# Reading an Interface Edit by Edit: A Minibinder on a HutD-Family Protein

Near the tail end of this target's chain sits a glutamate, a negatively charged side chain on a strand, close to a second strand whose backbone can pair with a binder. A loop rich in small polar residues completes the site. The target is a HutD-family protein from *Prevotella*, and the binder is an 82-residue minibinder. Everything said here about structure and binding was computed; none of it was measured in a laboratory.

Target sequence: MEIIRKEAYKTTTWKGGITRQIFISPTDGDLAARRFDLRISSAIIDNTESDFSDFRGFTRYILPLEGEITLFKNDEYIPLSHNSFYQFEGNEKVRSENTQGAIDFNIIVRHGITVELGIFHNTQFTDSRPRLVFALDDCMIDDTSLAKHDTALLTESFQLKGEAVVVE

Starting binder sequence: MSKTYTSPDGKFTIRILEYNPEENTITYEVTNTKPPYKFSRYRSTVEITPEGMRAFIRKIEELLKEFGRLEIDVEEILKQLQ

Predicted starting complex, target first:
């Protein structure tokens, strides 16, 4: 089990906020060059409006963690749920509106690569599939504590106490 | 033995995945595929006590609100899950 505390994430400061890179595969991947298979991040957003960058050839998933986020696409407003990922294609023209200081969780995955994701609460994992566990609130993984918004990378069975996003 | 509720449009599902008699718990999974929330997967374990069942019902009500599925009748859910 590898623990990544939120203070250790690779952080990019941009004009509208801060983005924490939680995971990128392969490890030498390059977001700007689009040379990666899977990237997971969380942004703290100070602007109240944003346009999404083009990620042609990728699928995107977004989950609000704090505050409210509403997407605007195809002339429709889509308020995002804190209990559900919203999936969209990386080449879609999407704007967002959000409460100041909103926090999101983002997954960008290359077409052809399959990810399974969801929100899990008090769940036993009995196989050895590789998993990323992102704590939505303070959690325990077996006897190890995982603070809110920390990440654990696992390749063994475990018991989750608390609520987390699991990507596998 | 698993029990499943599926909404009339086939896009909201609750599955009882496991019963653990030693812990007196059930594990259930909620899925909603009705746009815009296509990948709505929530899984939780609750105790089979009056308190645990109330928590289950409250969570289902919360998810129905969050997924914009308030047209779904909670009593029908409970009938199908027993």
């Amino acid at each position: 089990m590898e623990i990544i505390r939120k203070e250790a994430y690779k952080t990019t400061t941009w004009k509208g906020g801060i983005t924490r890179q939680i995971f990128i595969s392969p490890t030498d991947g390059d977001l700007a060059a689009r040379r990666f298979d899977l990237r997971i991040s969380s942004a703290i957003i100070d602007n109240t409006e944003s346009d999404f960058s083009d990620f042609r050839g990728f699928t995107r998933y977004i989950l609000p963690l704090e505050g409210e986020i509403t997407l605007f696409k195809n002339d429709e407003y889509i308020p995002l749920s804190h209990n559900s990922f919203y999936q969209f294609e990386g080449n879609e023209k999407v704007r967002s509106e959000n409460t100041q200081g909103a926090i999101d969780f983002n997954i960008i995955v290359r077409h052809g690569i399959t990810v399974e994701l969801g929100i899990f609460h008090n769940t036993q994992f009995t196989d050895s599939r590789p998993r990323l566990v992102f704590a939505l609130d303070d959690c325990m993984i077996d006897d190890t504590s995982l603070a809110k918004h920390d990440t654990a990378l696992l390749t063994e069975s475990f018991q989750l106490k608390g609520e987390a996003v699991v990507v596998e | 033995m698993s029990k499943t509720y599926t909404s009339p449009d086939g896009k909201f599902t609750i599955r009882i995945l496991e019963y653990n008699p030693e812990e007196n718990t059930i594990t259930y999974e909620v899925t909603n595929t009705k746009p815009p929330y296509k990948f709505s997967r929530y899984r939780s374990t609750v105790e089979i006590t009056p308190e645990g069942m109330r928590a289950f019902i409250r969570k289902i009500e919360e998810l129905l609100k969050e997924f914009g599925r308030l047209e779904i009748d909670v009593e029908e859910i409970l009938k199908q899950l027993q």

The glutamate is target Glu168. In the starting model it formed a salt bridge with binder Arg41. That arginine belongs to the binder's strand 4, which ran beside target residues Leu117 to His121 and was joined to them by backbone hydrogen bonds. The binder's helix 1 covered the target loop from Ser81 to Ser84, and a binder loop around Pro36 and Tyr37 reached the target near Ile78 to Ser81.

Each step below changed one or two binder residues in the incumbent, the best design so far. An edited design replaced the incumbent only if it ranked higher.

## Step 1: E66W and F67I

Together, E66W and F67I were strongly disfavored by the calculation, and the incumbent stayed. Both positions are on helix 1, above the target's polar loop. Glu66 had hydrogen-bonded to target Ser81 and to the backbone of His82; Trp66 made neither bond and lay against Leu80 and Ser81 instead. Phe67 had rested on Asn83 and Ser84, while Ile67 only grazed Ser84. A likely reason is that a large, mostly nonpolar tryptophan is a poor stand-in for an acid over polar groups, though the step cannot separate the two edits.

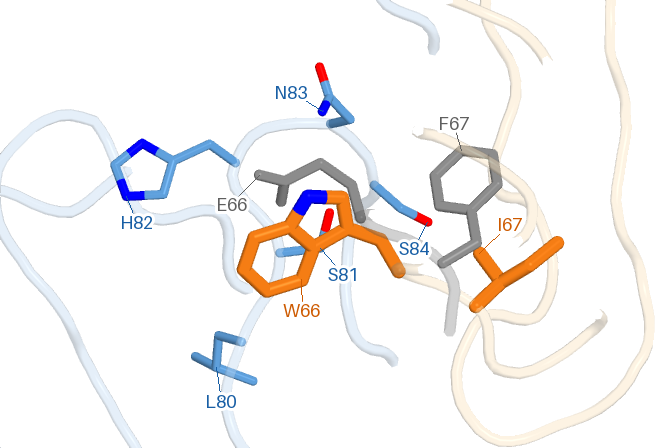
E66W and F67I, with old side chains gray, new ones orange, and target residues Leu80, Ser81, His82, Asn83 and Ser84 blue. Only one of the repeated predictions is pictured each time, with dashes for its possible hydrogen bonds; the text counts only contacts that most of the models share.

## Step 2: R41V and K59Y

Computed binding went down sharply with R41V and K59Y, so neither was kept. Arg41, on strand 4, had held the salt bridge with target Glu168, a side-chain hydrogen bond to the backbone of Leu117, and contact with Phe120. Val41 kept only the backbone pairing with Ile119. On helix 1, Lys59 had made slight contact with Asn83 and Glu163, whereas Tyr59 settled against Asn83. Valine has no charge to offer Glu168, which probably contributed to the drop, but K59Y was changed at the same time.

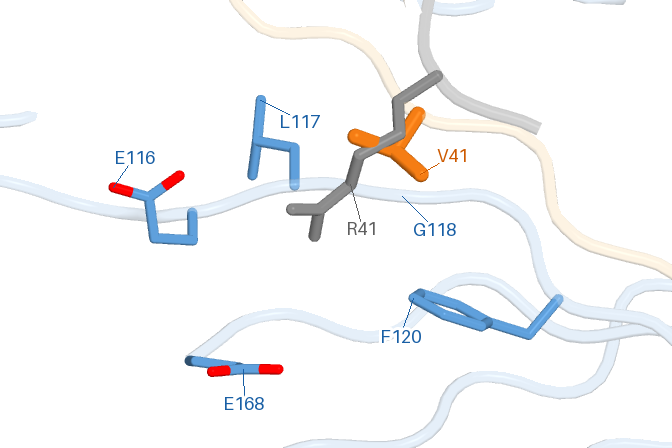
R41V beside target residues Glu116, Leu117, Gly118, Phe120 and Glu168.

## Step 3: Y37Q and E66D

The pair Y37Q and E66D ranked higher than the incumbent and was carried forward. In the binder loop, Gln37 kept the side-chain hydrogen bond to the backbone of target Pro79 and the contact with Ser81, but gave up Tyr37's contact with Leu80. On helix 1, Asp66 still hydrogen-bonded to Ser81 and added a bond to Asn83, while losing the one to the backbone of His82. Both new side chains are polar, which plausibly suits this loop. How much each edit contributed is unknown.

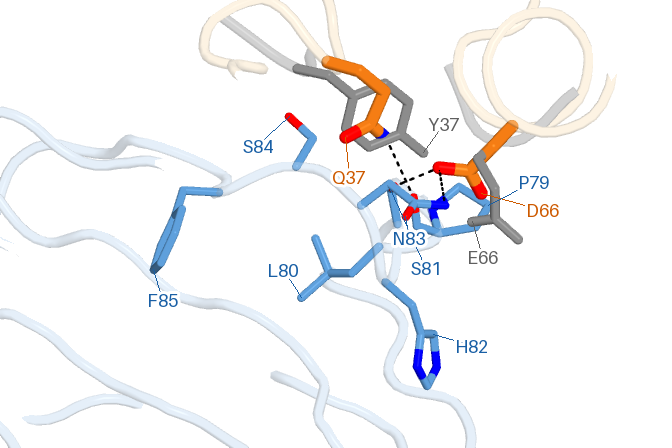
Y37Q and E66D beside target residues Pro79, Leu80, Ser81, His82, Asn83, Ser84 and Phe85.

## Step 4: R43K

R43K was predicted to destabilize the complex, and the incumbent kept its arginine. Position 43 is on strand 4, where the backbone pairs with target Ile119 and His121. Lys43 preserved that pairing and the contact with Phe120, and even gained contact with Thr123. Nor did the charge change, so the listed contacts do not explain the loss.

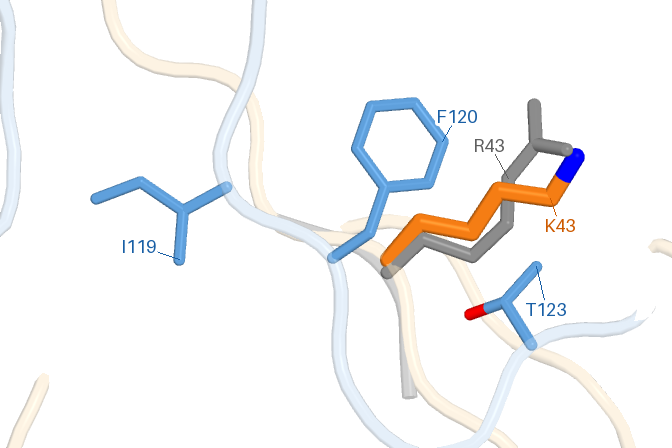
R43K beside target residues Ile119, Phe120 and Thr123.

## Step 5: E62T

E62T left the predicted ranking about where it was, and the edit was not adopted. On helix 1, Glu62 made only slight contact with target Asn83, and Thr62 did the same. With so little contact before or after, a flat result is unsurprising.

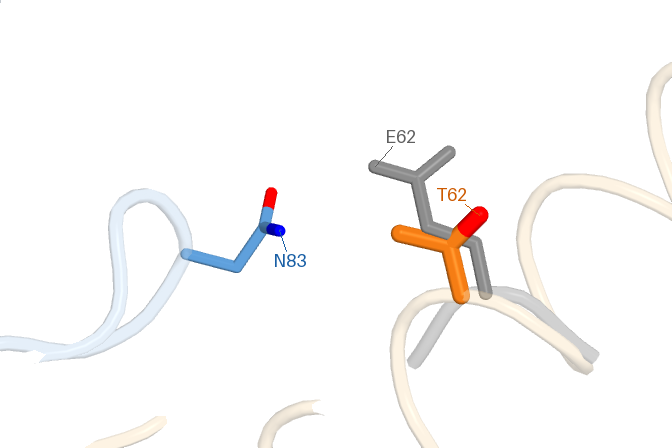
E62T beside target residue Asn83.

## Step 6: F39G

F39G was favored by the calculation and became part of the incumbent. Phe39, at the start of strand 4, had only skimmed target Ser84, Phe85 and Gln87; Gly39 made equally slight contact with Leu117. The gains came from its neighbors. Pro36 formed backbone hydrogen bonds with Gln87, Gln37 came to rest on Ser84, and the Ser40 side chain hydrogen-bonded to the backbone of Phe85. Phe67 lost its contact with Asn83. Removing a bulky ring may have let the nearby chain sit closer to the target.

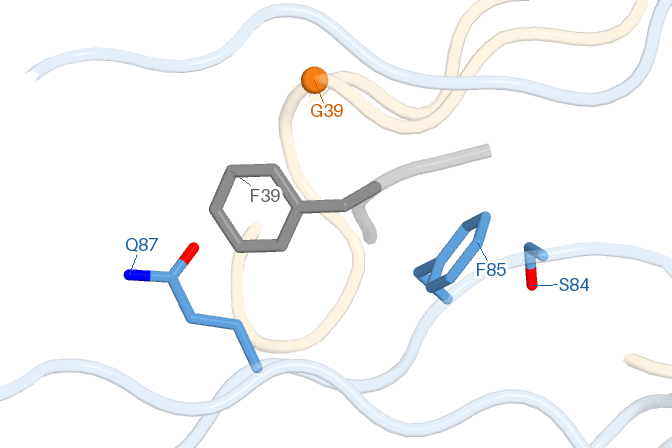
F39G beside target residues Ser84, Phe85 and Gln87.

## Step 7: R41W and R43N

With R41W and R43N in place, the design ranked far lower, and both arginines stayed. Before the edits, Arg41 bridged to target Glu168, bonded through its side chain to the backbone of Leu117, and paired through its own backbone with Leu117 and Ile119. Trp41 lay against Leu117 and kept only the Ile119 pairing. Asn43 retained the backbone pairing with Ile119 and His121 and the contact with Phe120, and it exchanged side-chain contact with Thr123 for a backbone hydrogen bond. The loss of positive charge near Glu168 is a reasonable suspect, although the two edits cannot be told apart.

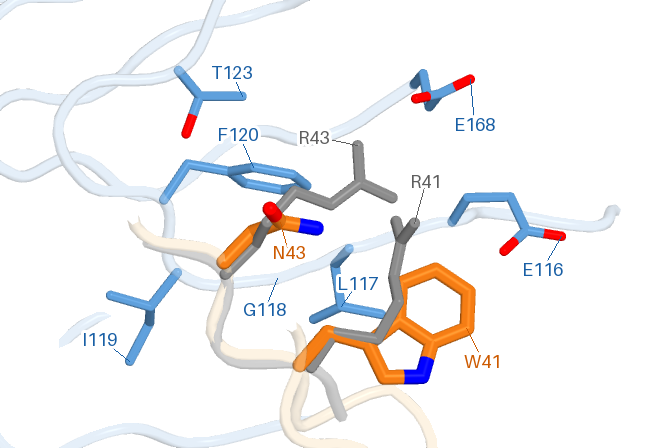
R41W and R43N beside target residues Glu116, Leu117, Gly118, Ile119, Phe120, Thr123 and Glu168.

## Step 8: S40M and Q82L

S40M and Q82L together were expected to reduce affinity, and the incumbent was unchanged. Ser40, on strand 4, had touched target Ser84 and Phe85 and hydrogen-bonded to the backbone of Phe85. Met40 kept only the contact with Phe85. Position 82, at the end of the binder chain, had no steady target contact with either residue. Methionine's side chain cannot replace serine's hydroxyl as a hydrogen-bonding group, which may account for part of the loss.

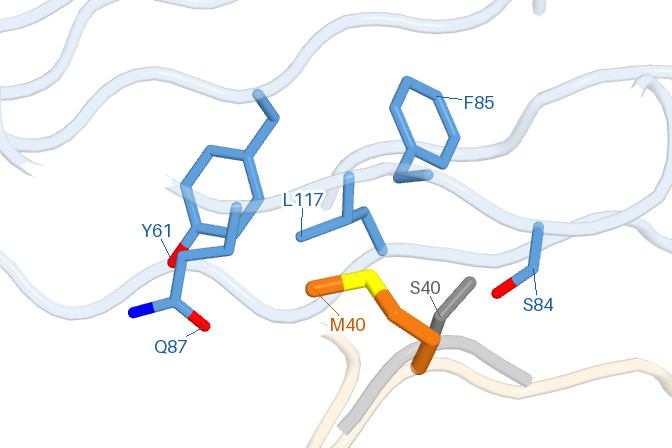
S40M beside target residues Tyr61, Ser84, Phe85, Gln87 and Leu117.

## Step 9: K11F and E71G

The combination of K11F and E71G was predicted to stabilize the complex, and both edits were carried forward. Both positions are in binder loops, and neither made steady contact with the target before or after. The one recorded gain was elsewhere: Asn32, on strand 3, now hydrogen-bonded to target Ser84. The contacts do not show how such distant edits would produce that change, or which of them mattered.

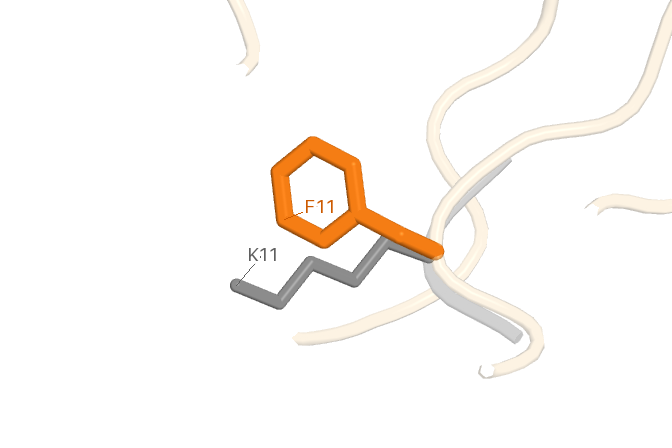
K11F, at a position with no target residue close by.

## Step 10: K65A and D66E

K65A and D66E brought no meaningful change in computed binding, so the incumbent stood. On helix 1, residue 65 had no steady target contact as lysine or as alanine. Glu66 kept Asp66's hydrogen bonds to target Ser81 and Asn83, and added contact with Asn83 and a bond to the backbone of His82. The two acids share a charge and differ by only one carbon in length, which fits the even result.

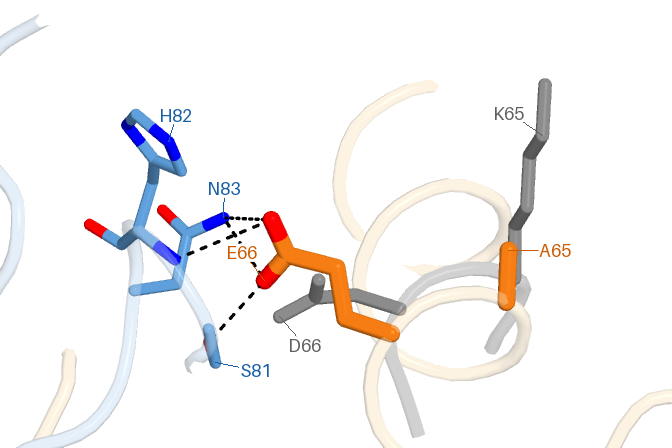
K65A and D66E beside target residues Ser81, His82 and Asn83.

## Step 11: S40L and D66H

S40L and D66H together ranked lower, and neither entered the incumbent. Leu40 lost the serine's contacts with target Ser84 and Phe85 and its side-chain bond to the backbone of Phe85, leaving a backbone hydrogen bond to Ser84. On the helix, His66 gave up the bonds to Ser81 and Asn83 for one to the backbone of Pro79, and it lay against Pro79, Leu80 and Ser81. Pro36 also lost its contact with Tyr86 and its pairing with Gln87. Replacing a small polar residue with a greasy one may have hurt, but the D66H edit clouds the reading.

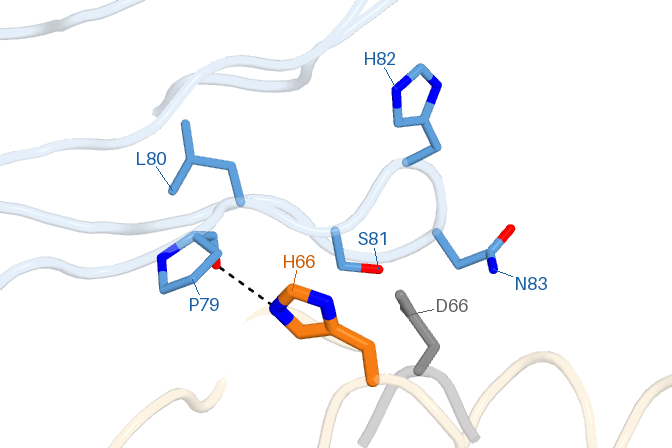
D66H beside target residues Pro79, Leu80, Ser81, His82 and Asn83.

## Step 12: R41Y and F67Y

R41Y and F67Y were predicted to weaken binding by a large margin, and the incumbent held. Tyr41 lost the salt bridge with target Glu168 and both kinds of hydrogen bond to Leu117; it kept the backbone pairing with Ile119 and rested on Gly118. Tyr67, by contrast, gained contact with Asn83 and Ser84 and a hydrogen bond to the backbone of Asn83. Those gains on the helix did not offset the losses elsewhere, perhaps because tyrosine is neutral where Glu168 calls for positive charge.

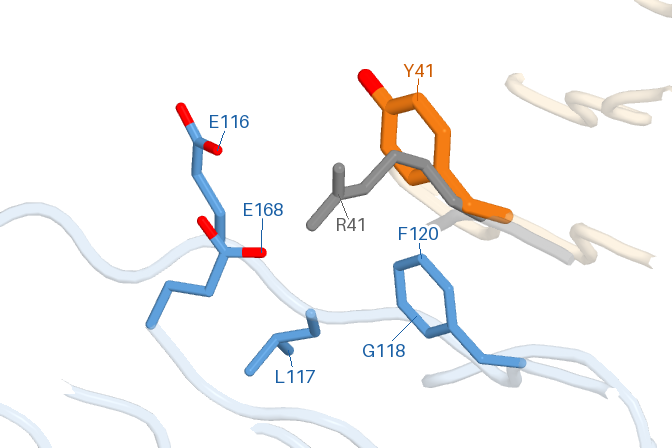
R41Y beside target residues Glu116, Leu117, Gly118, Phe120 and Glu168.

## Step 13: P36M

P36M, made alone, sent computed binding down steeply, and the proline was retained. Met36 kept the same contacts as Pro36: the side chain against target Tyr86 and the backbone pairing with Gln87. The losses were at other positions, where Asn32 no longer bonded to Ser84, Gln37 left Ser84, and Ser40 lost its bond to the backbone of Phe85. Methionine is more flexible than proline and may have held this loop less firmly.

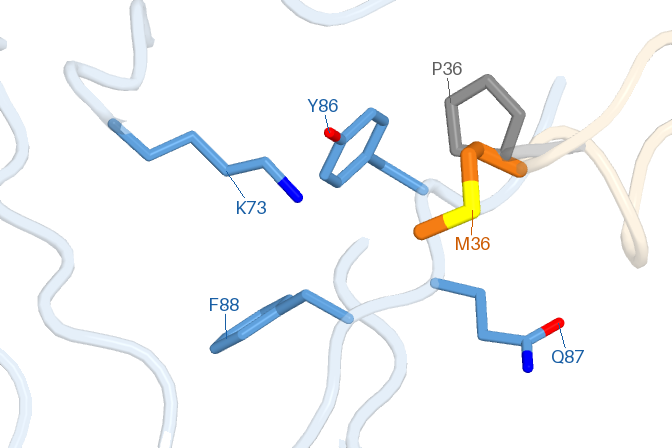
P36M beside target residues Lys73, Tyr86, Gln87 and Phe88.

## Step 14: D66E

On its own, D66E ranked about level with the incumbent, which kept its aspartate. Glu66 made the same hydrogen bonds to target Ser81 and Asn83, with some added contact against Asn83. The shared negative charge again seems to matter more than the small difference in length.

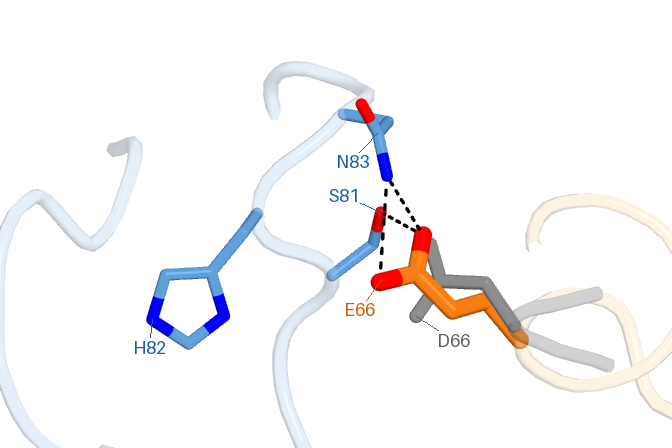
D66E beside target residues Ser81, His82 and Asn83.

## Step 15: N32S

N32S was disfavored by the calculation, so Asn32 remained. On strand 3, Ser32 still hydrogen-bonded to target Ser84, and Ser40 gained a bond to the same residue. By the contacts alone, this should have been no worse; they do not explain the result.

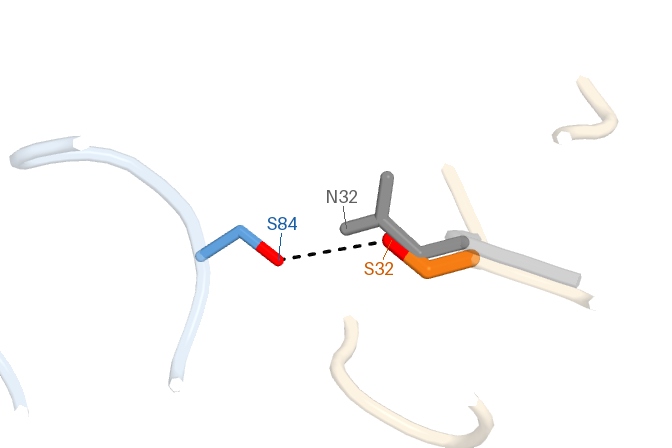
N32S beside target residue Ser84.

## Step 16: E62T

E62T, now tried in the updated incumbent, again made little difference to the predicted ranking and was not kept. This time Glu62 began with a hydrogen bond to target Asn83, and Thr62 reduced that to slight contact. The bond apparently counted for little in the prediction.

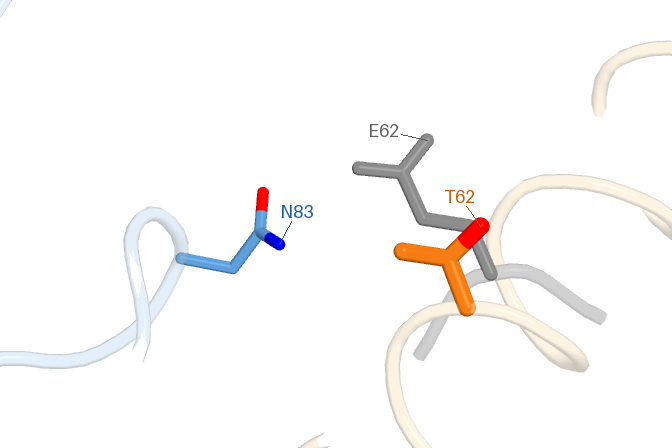
E62T beside target residue Asn83.

## Step 17: R43E and L63I

R43E and L63I together were predicted to destabilize the complex severely, and the incumbent survived. Glu43 kept its backbone pairing with target Ile119 and His121 and its contact with Phe120, but lost Thr123. Next to it, Arg41 lost its backbone pairing and its side-chain bond with Leu117. On the helix, Ile63 rested on Asn83 just as Leu63 had. Reversing the charge in a region that includes target Glu116 and Glu168 probably caused repulsion, though L63I was not tested separately.

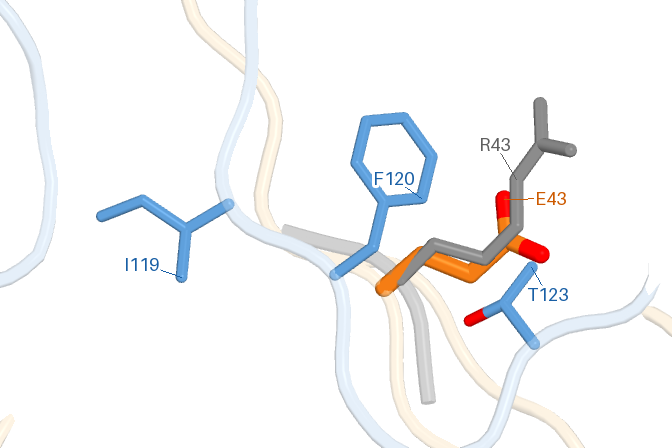
R43E beside target residues Ile119, Phe120 and Thr123.

## The overall best design

The best-ranked design was the incumbent from step 9, which combined Y37Q, E66D, F39G, K11F and E71G. It was predicted to bind far better than the start.

Final binder sequence: MSKTYTSPDGFFTIRILEYNPEENTITYEVTNTKPPQKGSRYRSTVEITPEGMRAFIRKIEELLKDFGRLGIDVEEILKQLQ

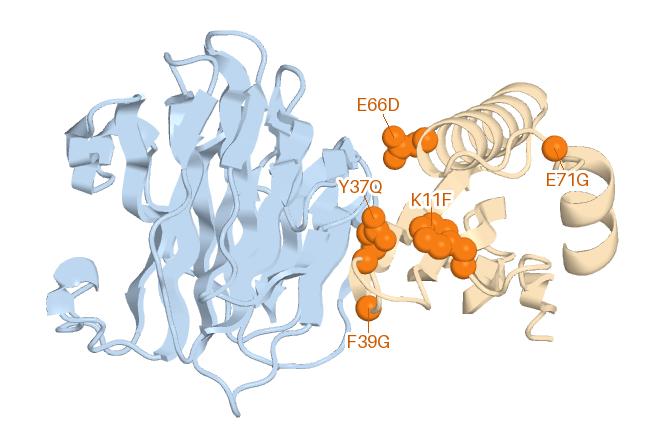
The whole final complex, with the target pale blue, the binder pale orange, and side chains that differ from the start as orange spheres.

## What this target wants from a binder

The predictions favor a strand that pairs with target residues Leu117 to His121 and carries arginine at 41 and 43. At 41, valine, tryptophan and tyrosine all fared far worse, each alongside another edit; all three lack the charge that meets Glu168. At 43, even lysine alone ranked lower, so positive charge by itself does not seem to be enough.

Near target Ser84 to Gln87, the predictions favor small or compact residues: glycine at 39, serine at 40 and proline at 36. The first and last rest on single edits. The case for serine is less direct, since methionine and leucine were each tried with a second change. Asparagine at 32 was preferred to serine, for reasons the contacts leave open.

Over the loop from Ser81 to Ser84, position 66 favors a short acid, with aspartate and glutamate nearly interchangeable. Tryptophan and histidine there did worse, though always in company. Glutamine at 37 arrived in a favored pair, so its own value is uncertain, while position 62 appears tolerant.

What to avoid, then, is losing the arginines, placing bulky or greasy side chains at 39 and 40, and loosening the loop at 36. K11F and E71G add a caution: edits far from the target can shift a prediction in ways its contacts do not explain.